User: The target is a LysR family transcriptional regulator from Pseudomonadota.

Target sequence: MTKSPPERPLGLQLRVLLPDPPGGPPAMGPGKAELLEGIRDTGSIAAAGRRMGMSYKRAWFLVEAMNGTFRGALVEASKGGTGGGRAALTPLGATILAAYRRLEQLAAEAGAAELAVMREALAPEREGQPADATQTSQPKPAAS

Starting minibinder: MRIFDFITEEQYKRYVEIFKRFEKEFGDFTLEDPLKMLEEAARSPYSDDEKQEIVYFVLSFVYYYFYEKKQ

Folding the sequences together gives this model.
Amino acid sequence: MTKSPPERPLGLQLRVLLPDPPGGPPAMGPGKAELLEGIRDTGSIAAAGRRMGMSYKRAWFLVEAMNGTFRGALVEASKGGTGGGRAALTPLGATILAAYRRLEQLAAEAGAAELAVMREALAPEREGQPADATQTSQPKPAAS
Amino acid sequence: MRIFDFITEEQYKRYVEIFKRFEKEFGDFTLEDPLKMLEEAARSPYSDDEKQEIVYFVLSFVYYYFYEKKQ
């Protein structure tokens, strides 16, 4: 019966959208950011993908997509043999990842009261749910 | 086709270049590859940003296959 104090923050996910077209793939978001972190931490696209439950082909594609989104590559891969070789963030990649995570922090800090309002309004059955529920955040799409 | 309602021509061309590099990296690229990517994404606990990228990549490949690389 003992309840720990509720330390169950609502999840907040941000997507940085390209202006054209309004409905296209985001320039950055939590999936791409986590993949960049995995590459930074492991030195391998394949290993970063495995930690996320993502196939190498999918991780490779996402890296290629990110490398075409900005003026320079975010990830550089070197020869290393099969399938994943070595990979690292470029200086631009490290900068973009840091900026994205800082935006998330700033939004969560600035919006803490609004998140608390929503948390206090949750239905009772959701109050007891474990904190690791993987809920896709579906905020309203940006108006175009 | 309605593909350009959802991506710009420049984005489409970038996906076509990615598809060509995919073939160089992995060998033959068939319709099975995009279907497997979608299946994986559907089971993923993550993250609309990466799923949207896969959807548009798949649509671009289908458009390219039937209308430009068609043989």

Reply: All structures and outcomes here are computational predictions, assessed at the binding interface rather than measured.

User: What do Q11A and E25R, both in the binder's second helix, do together?

Reply: They are expected to reduce affinity sharply. In the starting design, Q11 only grazes target L18, D20 and P21, while E25 hydrogen-bonds to target Y56 and rests against target W60. The mutant cannot be placed reliably on the target, so neither change can be singled out. The starting design remains the running best.

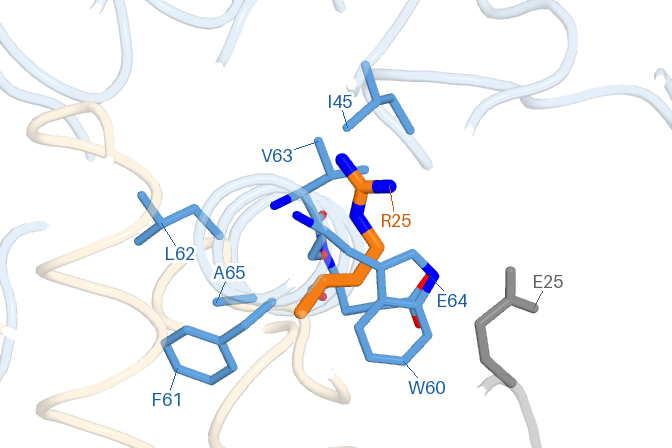
E25R overlaid on the earlier pose, with the old side chain gray, the new one orange, and target residues including W60, F61 and E64 blue. The close-ups each come from a single predicted structure, whose polar contacts are dashed; the discussion ignores those that don't recur across predictions.

User: What about S47Y, in the loop before the binder's fourth helix?

Reply: Computed binding is about the same, so S47 stays. Serine touches target P30 and hydrogen-bonds to the backbone of G31. Tyrosine instead lies against target G31, E34 and M52, with a hydrogen bond to E34. However, binder Y46 loses its packing against those same E34 and M52 residues, so one tyrosine may simply take over from its neighbor.

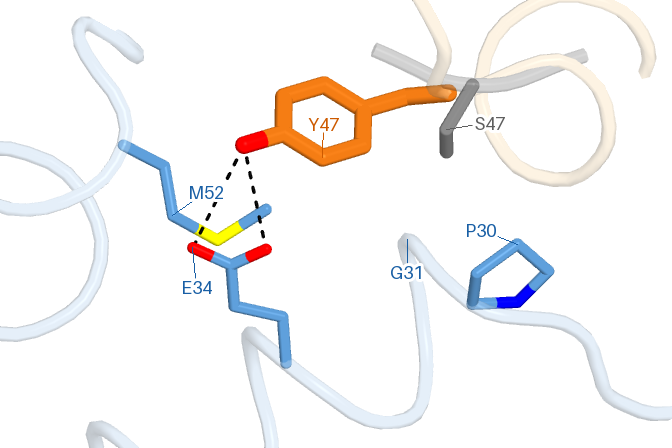
S47Y beside target P30, G31, E34 and M52.

User: And R21E in the binder's second helix, with Y56H in its fourth?

Reply: This pair is predicted to destabilize the complex greatly and is dropped. Binder R21 forms a salt bridge with target E64 and leans on W60, while binder Y56 hydrogen-bonds to the target's G23 backbone and covers G24 and P25. No dependable pose emerges for the mutant. Glutamate could repel E64, and histidine may fall short of that loop, but the effects cannot be separated.

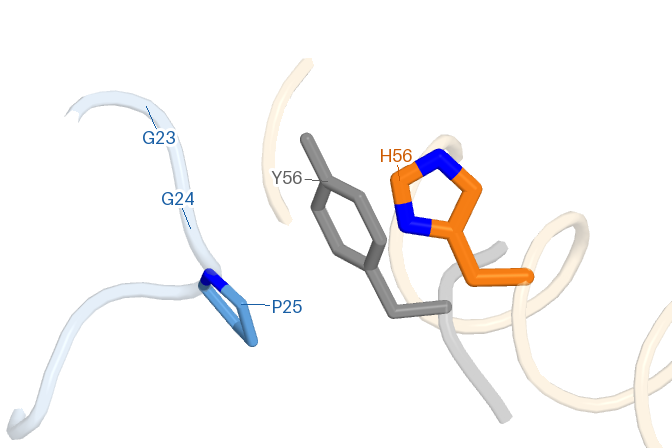
Binder Y56H near target G23, G24 and P25.

User: How do E50T and E53D in the fourth helix fare?

Reply: Predicted affinity is essentially unchanged, and neither is kept. Binder T50 replaces a salt bridge to target R58 with a hydrogen bond, keeps L62 and adds G31. The shorter D53 no longer reaches target A65, but retains the K32 salt bridge and contacts with P25, F61 and L62. Keeping both polar partners may explain the tolerance.

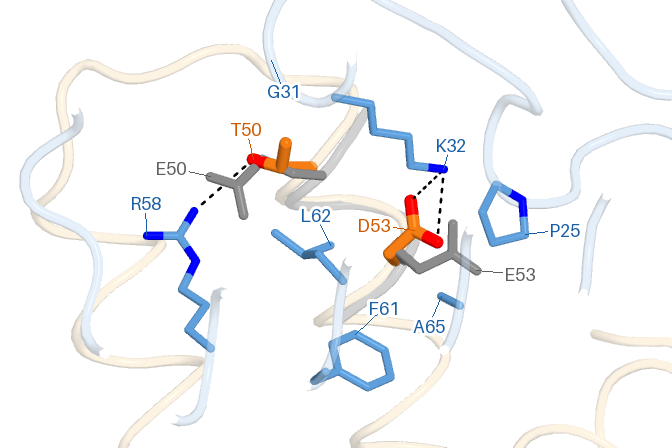
E50T and E53D with target residues including K32, R58, L62 and A65.

User: What does F26V in the second helix do?

Reply: Computed binding goes down, so F26 stays. Its ring spans target Y56, K57 and W60, whereas the smaller valine misses K57. Binder D33 picks up packing against that lysine, but binder T8, I18 and R21 lose contacts. The ring may help seat the whole helix.

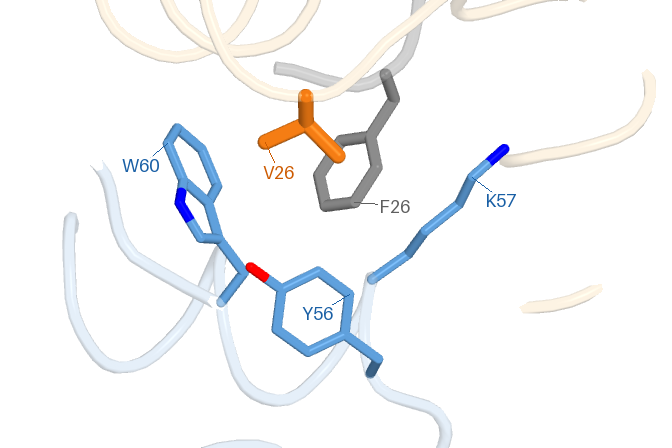
F26V against target Y56, K57 and W60.

User: What happens with F6V in the first helix and E40Q in the third?

Reply: Expected affinity falls steeply, and both are discarded. Binder F6 scarcely reaches target P21, while E40 hydrogen-bonds to target S55 and lies against R58. The mutant has no trustworthy pose to inspect. Valine might disturb the binder's fold, or glutamine might weaken attraction to a positively charged patch, but both are conjectures.

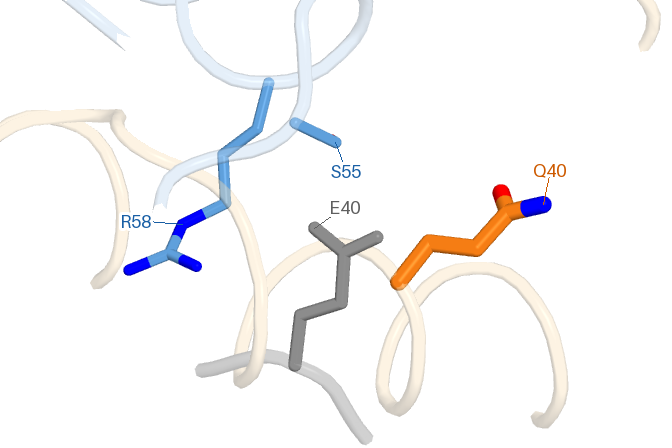
E40Q superimposed on the earlier pose, near target S55 and R58.

User: What about E25R alone?

Reply: It is expected to enhance affinity, and this mutant becomes the running best. Arginine keeps the hydrogen bond to target Y56 and trades packing against W60 for a hydrogen bond to the T82 backbone, plausibly thanks to its longer reach. Binder Q52 also gains a hydrogen bond to the target's G23 backbone. The earlier loss therefore seems to stem from Q11A or from the combination.

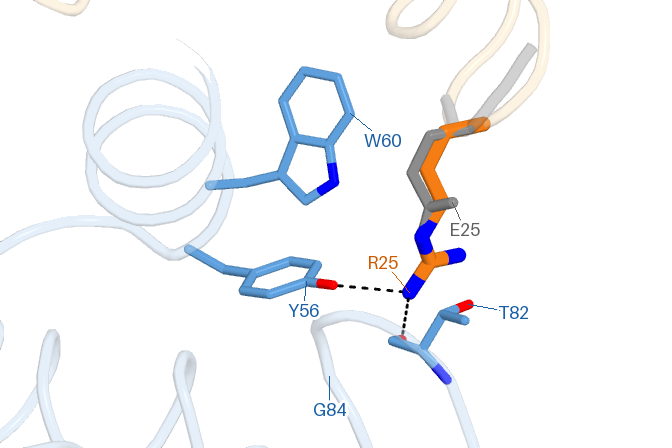
E25R with target Y56, W60, T82 and G84.

User: On that background, what do E40I and E50R do?

Reply: Computed binding drops far below the running best, so neither is retained. Both binder glutamates sit by target R58, with E50 forming a salt bridge. Removing both acids and adding a positive charge could create repulsion there, though the mutant's placement is too uncertain to confirm it.

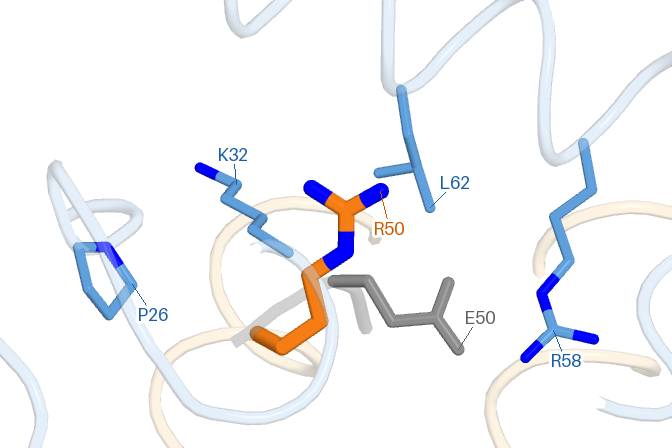
E50R overlaid on the earlier pose, among target P26, K32, R58 and L62.

User: And F26M with S44Y, in the loop after the third helix?

Reply: These are predicted to destabilize the complex severely and are set aside. Methionine removes the ring lying against target Y56, K57 and W60, while tyrosine adds bulk where binder S44 only brushes target R58. With no reliable pose, the contacts cannot show which matters more.

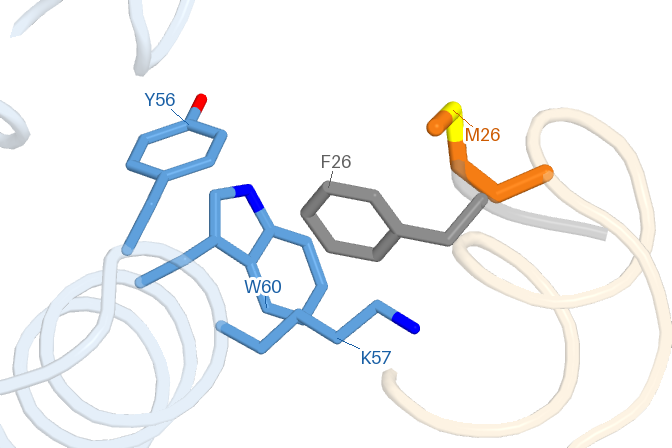
F26M superimposed on the earlier pose, beside target Y56, K57 and W60.

User: What comes of E50V and V58A, both in the fourth helix?

Reply: Computed binding goes up, and both join E25R in the running best. Binder V50 gives up the salt bridge to target R58 but touches G31 as well as L62, suggesting that a compact nonpolar side chain suits this spot. Binder position 58 has no persistent target contact before or after.

Elsewhere, binder D48 gains a salt bridge to target R15, and binder Y46 and D49 gain packing against target M54 and G31, respectively. Meanwhile, binder I18, M37 and E40 lose their respective contacts with target F61, K57 and S55. The credit belongs to the pair.

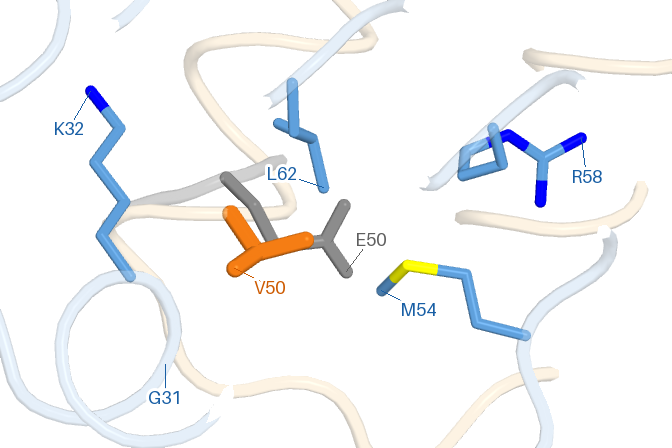
E50V among target G31, K32, M54, R58 and L62.

User: How about F19I in the second helix, with Y46W in the loop?

Reply: Together they are predicted to stabilize the complex, and both are carried forward. Binder Y46 touches target M54 and hydrogen-bonds to the G53 backbone. Tryptophan bonds to the target's M52 backbone instead and spreads across G53, M54 and R58. Binder I18 gains target W60 and F61, and binder I54 also gains F61, although binder E40 loses packing against R58. The broader ring plausibly helps, but F19I, which has no lasting target contact, could contribute through the binder's internal packing.

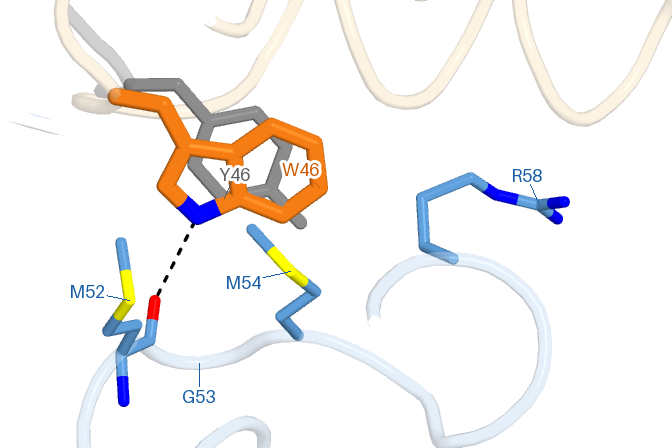
Y46W beside target M52, G53, M54 and R58.

User: What does R14Q in the second helix do?

Reply: Expected affinity holds level, and R14 stays. In the running best, this arginine only skims target G68, and glutamine does likewise, so there seems little to gain or lose.

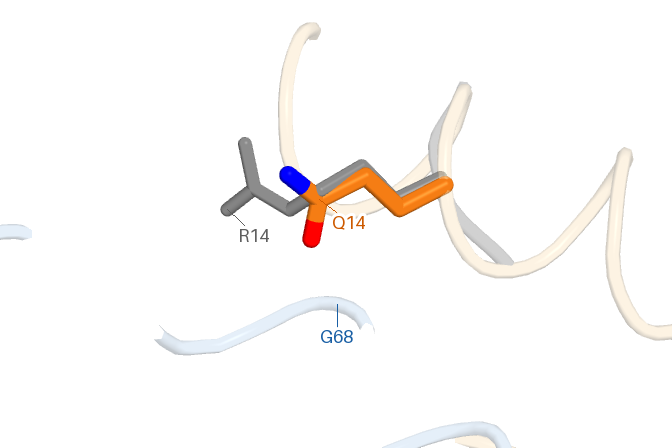
R14Q near target G68.

User: And I18F, in the same helix?

Reply: It is expected to reduce affinity and is not kept. Isoleucine nestles among target W60, F61, E64 and A65. Phenylalanine retains only F61 and E64, and binder I54 also loses target F61. The ring is probably too bulky for this site.

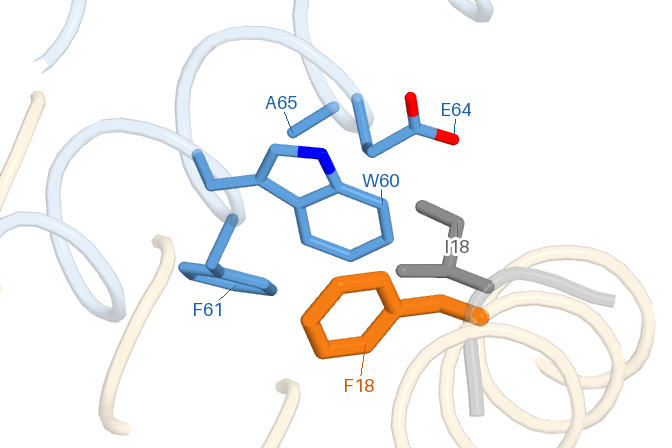
I18F among target W60, F61, E64 and A65.

User: What about F26I, with D48E in the fourth helix?

Reply: Computed binding goes down, leaving the running best as it is. Binder I26 keeps target W60 but loses Y56 and K57, and binder R25 loses its hydrogen bond to target Y56. Either acid at binder position 48 hardly meets target R15. The contacts point toward F26I, although this mutant does not isolate it.

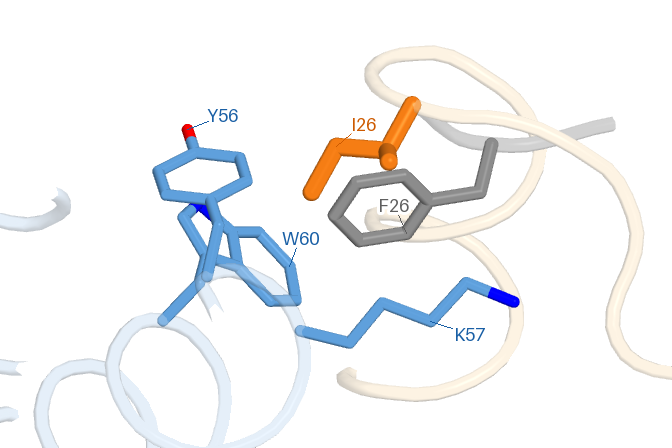
F26I with target Y56, K57 and W60.

User: How does F26Y compare?

Reply: It is predicted to destabilize the complex, so F26 remains. Tyrosine holds target K57 but loses Y56 and W60. Binder I54 also loses target R58, while binder R14 gains target G68. Aromatic character alone seems insufficient: the hydroxyl may shift the ring out of a site that fits phenylalanine's shape.

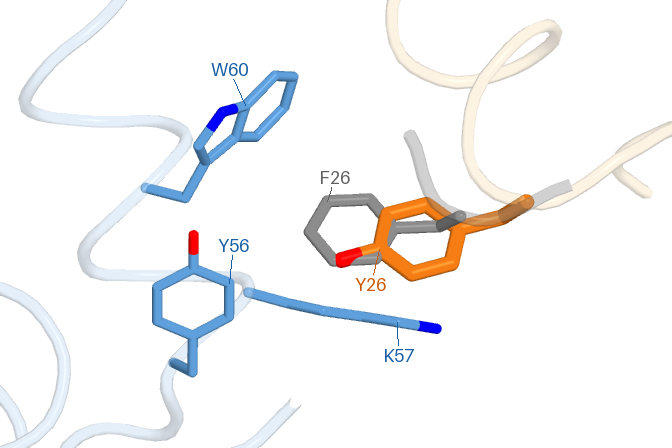
F26Y beside target Y56, K57 and W60.

User: What happens with E53V in the fourth helix?

Reply: Predicted affinity declines, and E53 is retained. Glutamate forms a salt bridge with target K32 while lying along P25, F61, L62 and A65. Valine keeps only P25 and L62, and binder I54 loses target R58. Since aspartate preserves the bridge and is tolerated alongside E50T, the negative charge probably matters.

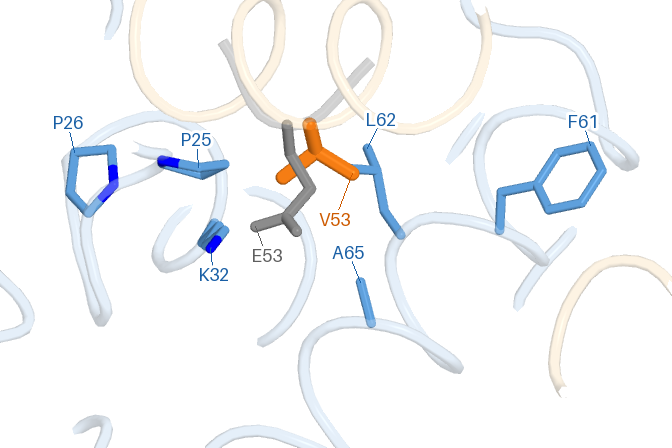
E53V among target residues including P25, K32, F61 and L62.

User: And T8S, in the loop after the first helix?

Reply: Computed binding hardly moves, so T8 stays. Both side chains touch target P21, suggesting that threonine's methyl group adds little. Binder R25 gains packing against target Y56, while binder I54 loses it against target R58.

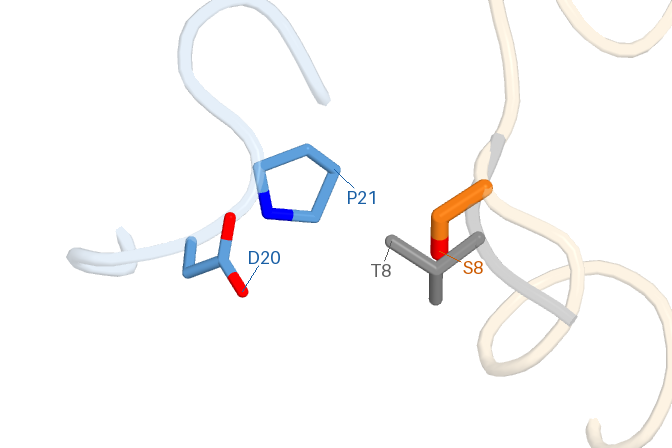
T8S near target D20 and P21.

User: Which design is best overall?

Reply: The mutant carrying F19I, E25R, Y46W, E50V and V58A is predicted to bind far better than the starting design, with a confidently modelled interface.

Its sequence: MRIFDFITEEQYKRYVEIIKRFEKRFGDFTLEDPLKMLEEAARSPWSDDVKQEIVYFALSFVYYYFYEKKQ

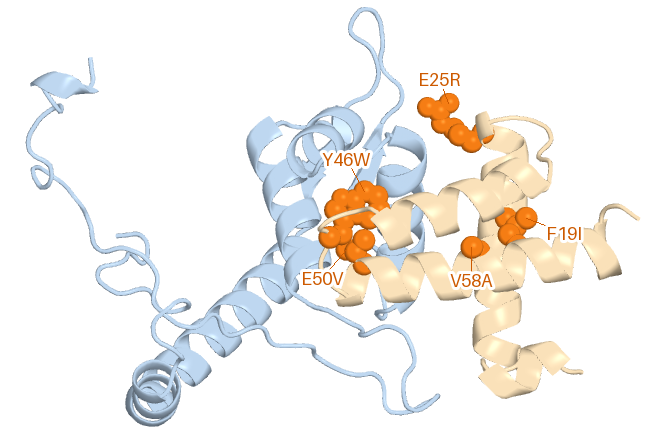
The whole final complex, with the target pale blue, the binder pale orange, and side chains that differ from the start as orange spheres.

User: What does this target want from a binder?

Reply: The predictions favor closely fitted nonpolar side chains along the target helix bearing W60 and F61. Binder Y15, I18, F22, F26, I54 and F57 supply that surface, with isoleucine preferred over phenylalanine at 18, and phenylalanine over valine or tyrosine at 26.

Around this core, they favor complementary charges: binder R21 opposite target E64, and binder D33, E40 and E53 opposite target K57, R58 and K32. Arginine is preferred at binder position 25, where it hydrogen-bonds to target Y56. Binder W46, S47, D49 and Y56 add hydrogen bonds to the target's backbone. A broad ring at 46 and a compact valine at 50 are also favored, though each is supported only alongside its partner change, F19I and V58A respectively.

The predictions argue against adding bulk at binder position 18, reshaping 26 or removing the acid at 53. More tentatively, because the evidence comes from paired changes, they also disfavor reversing the charge at 21 or 50 and neutralizing 40.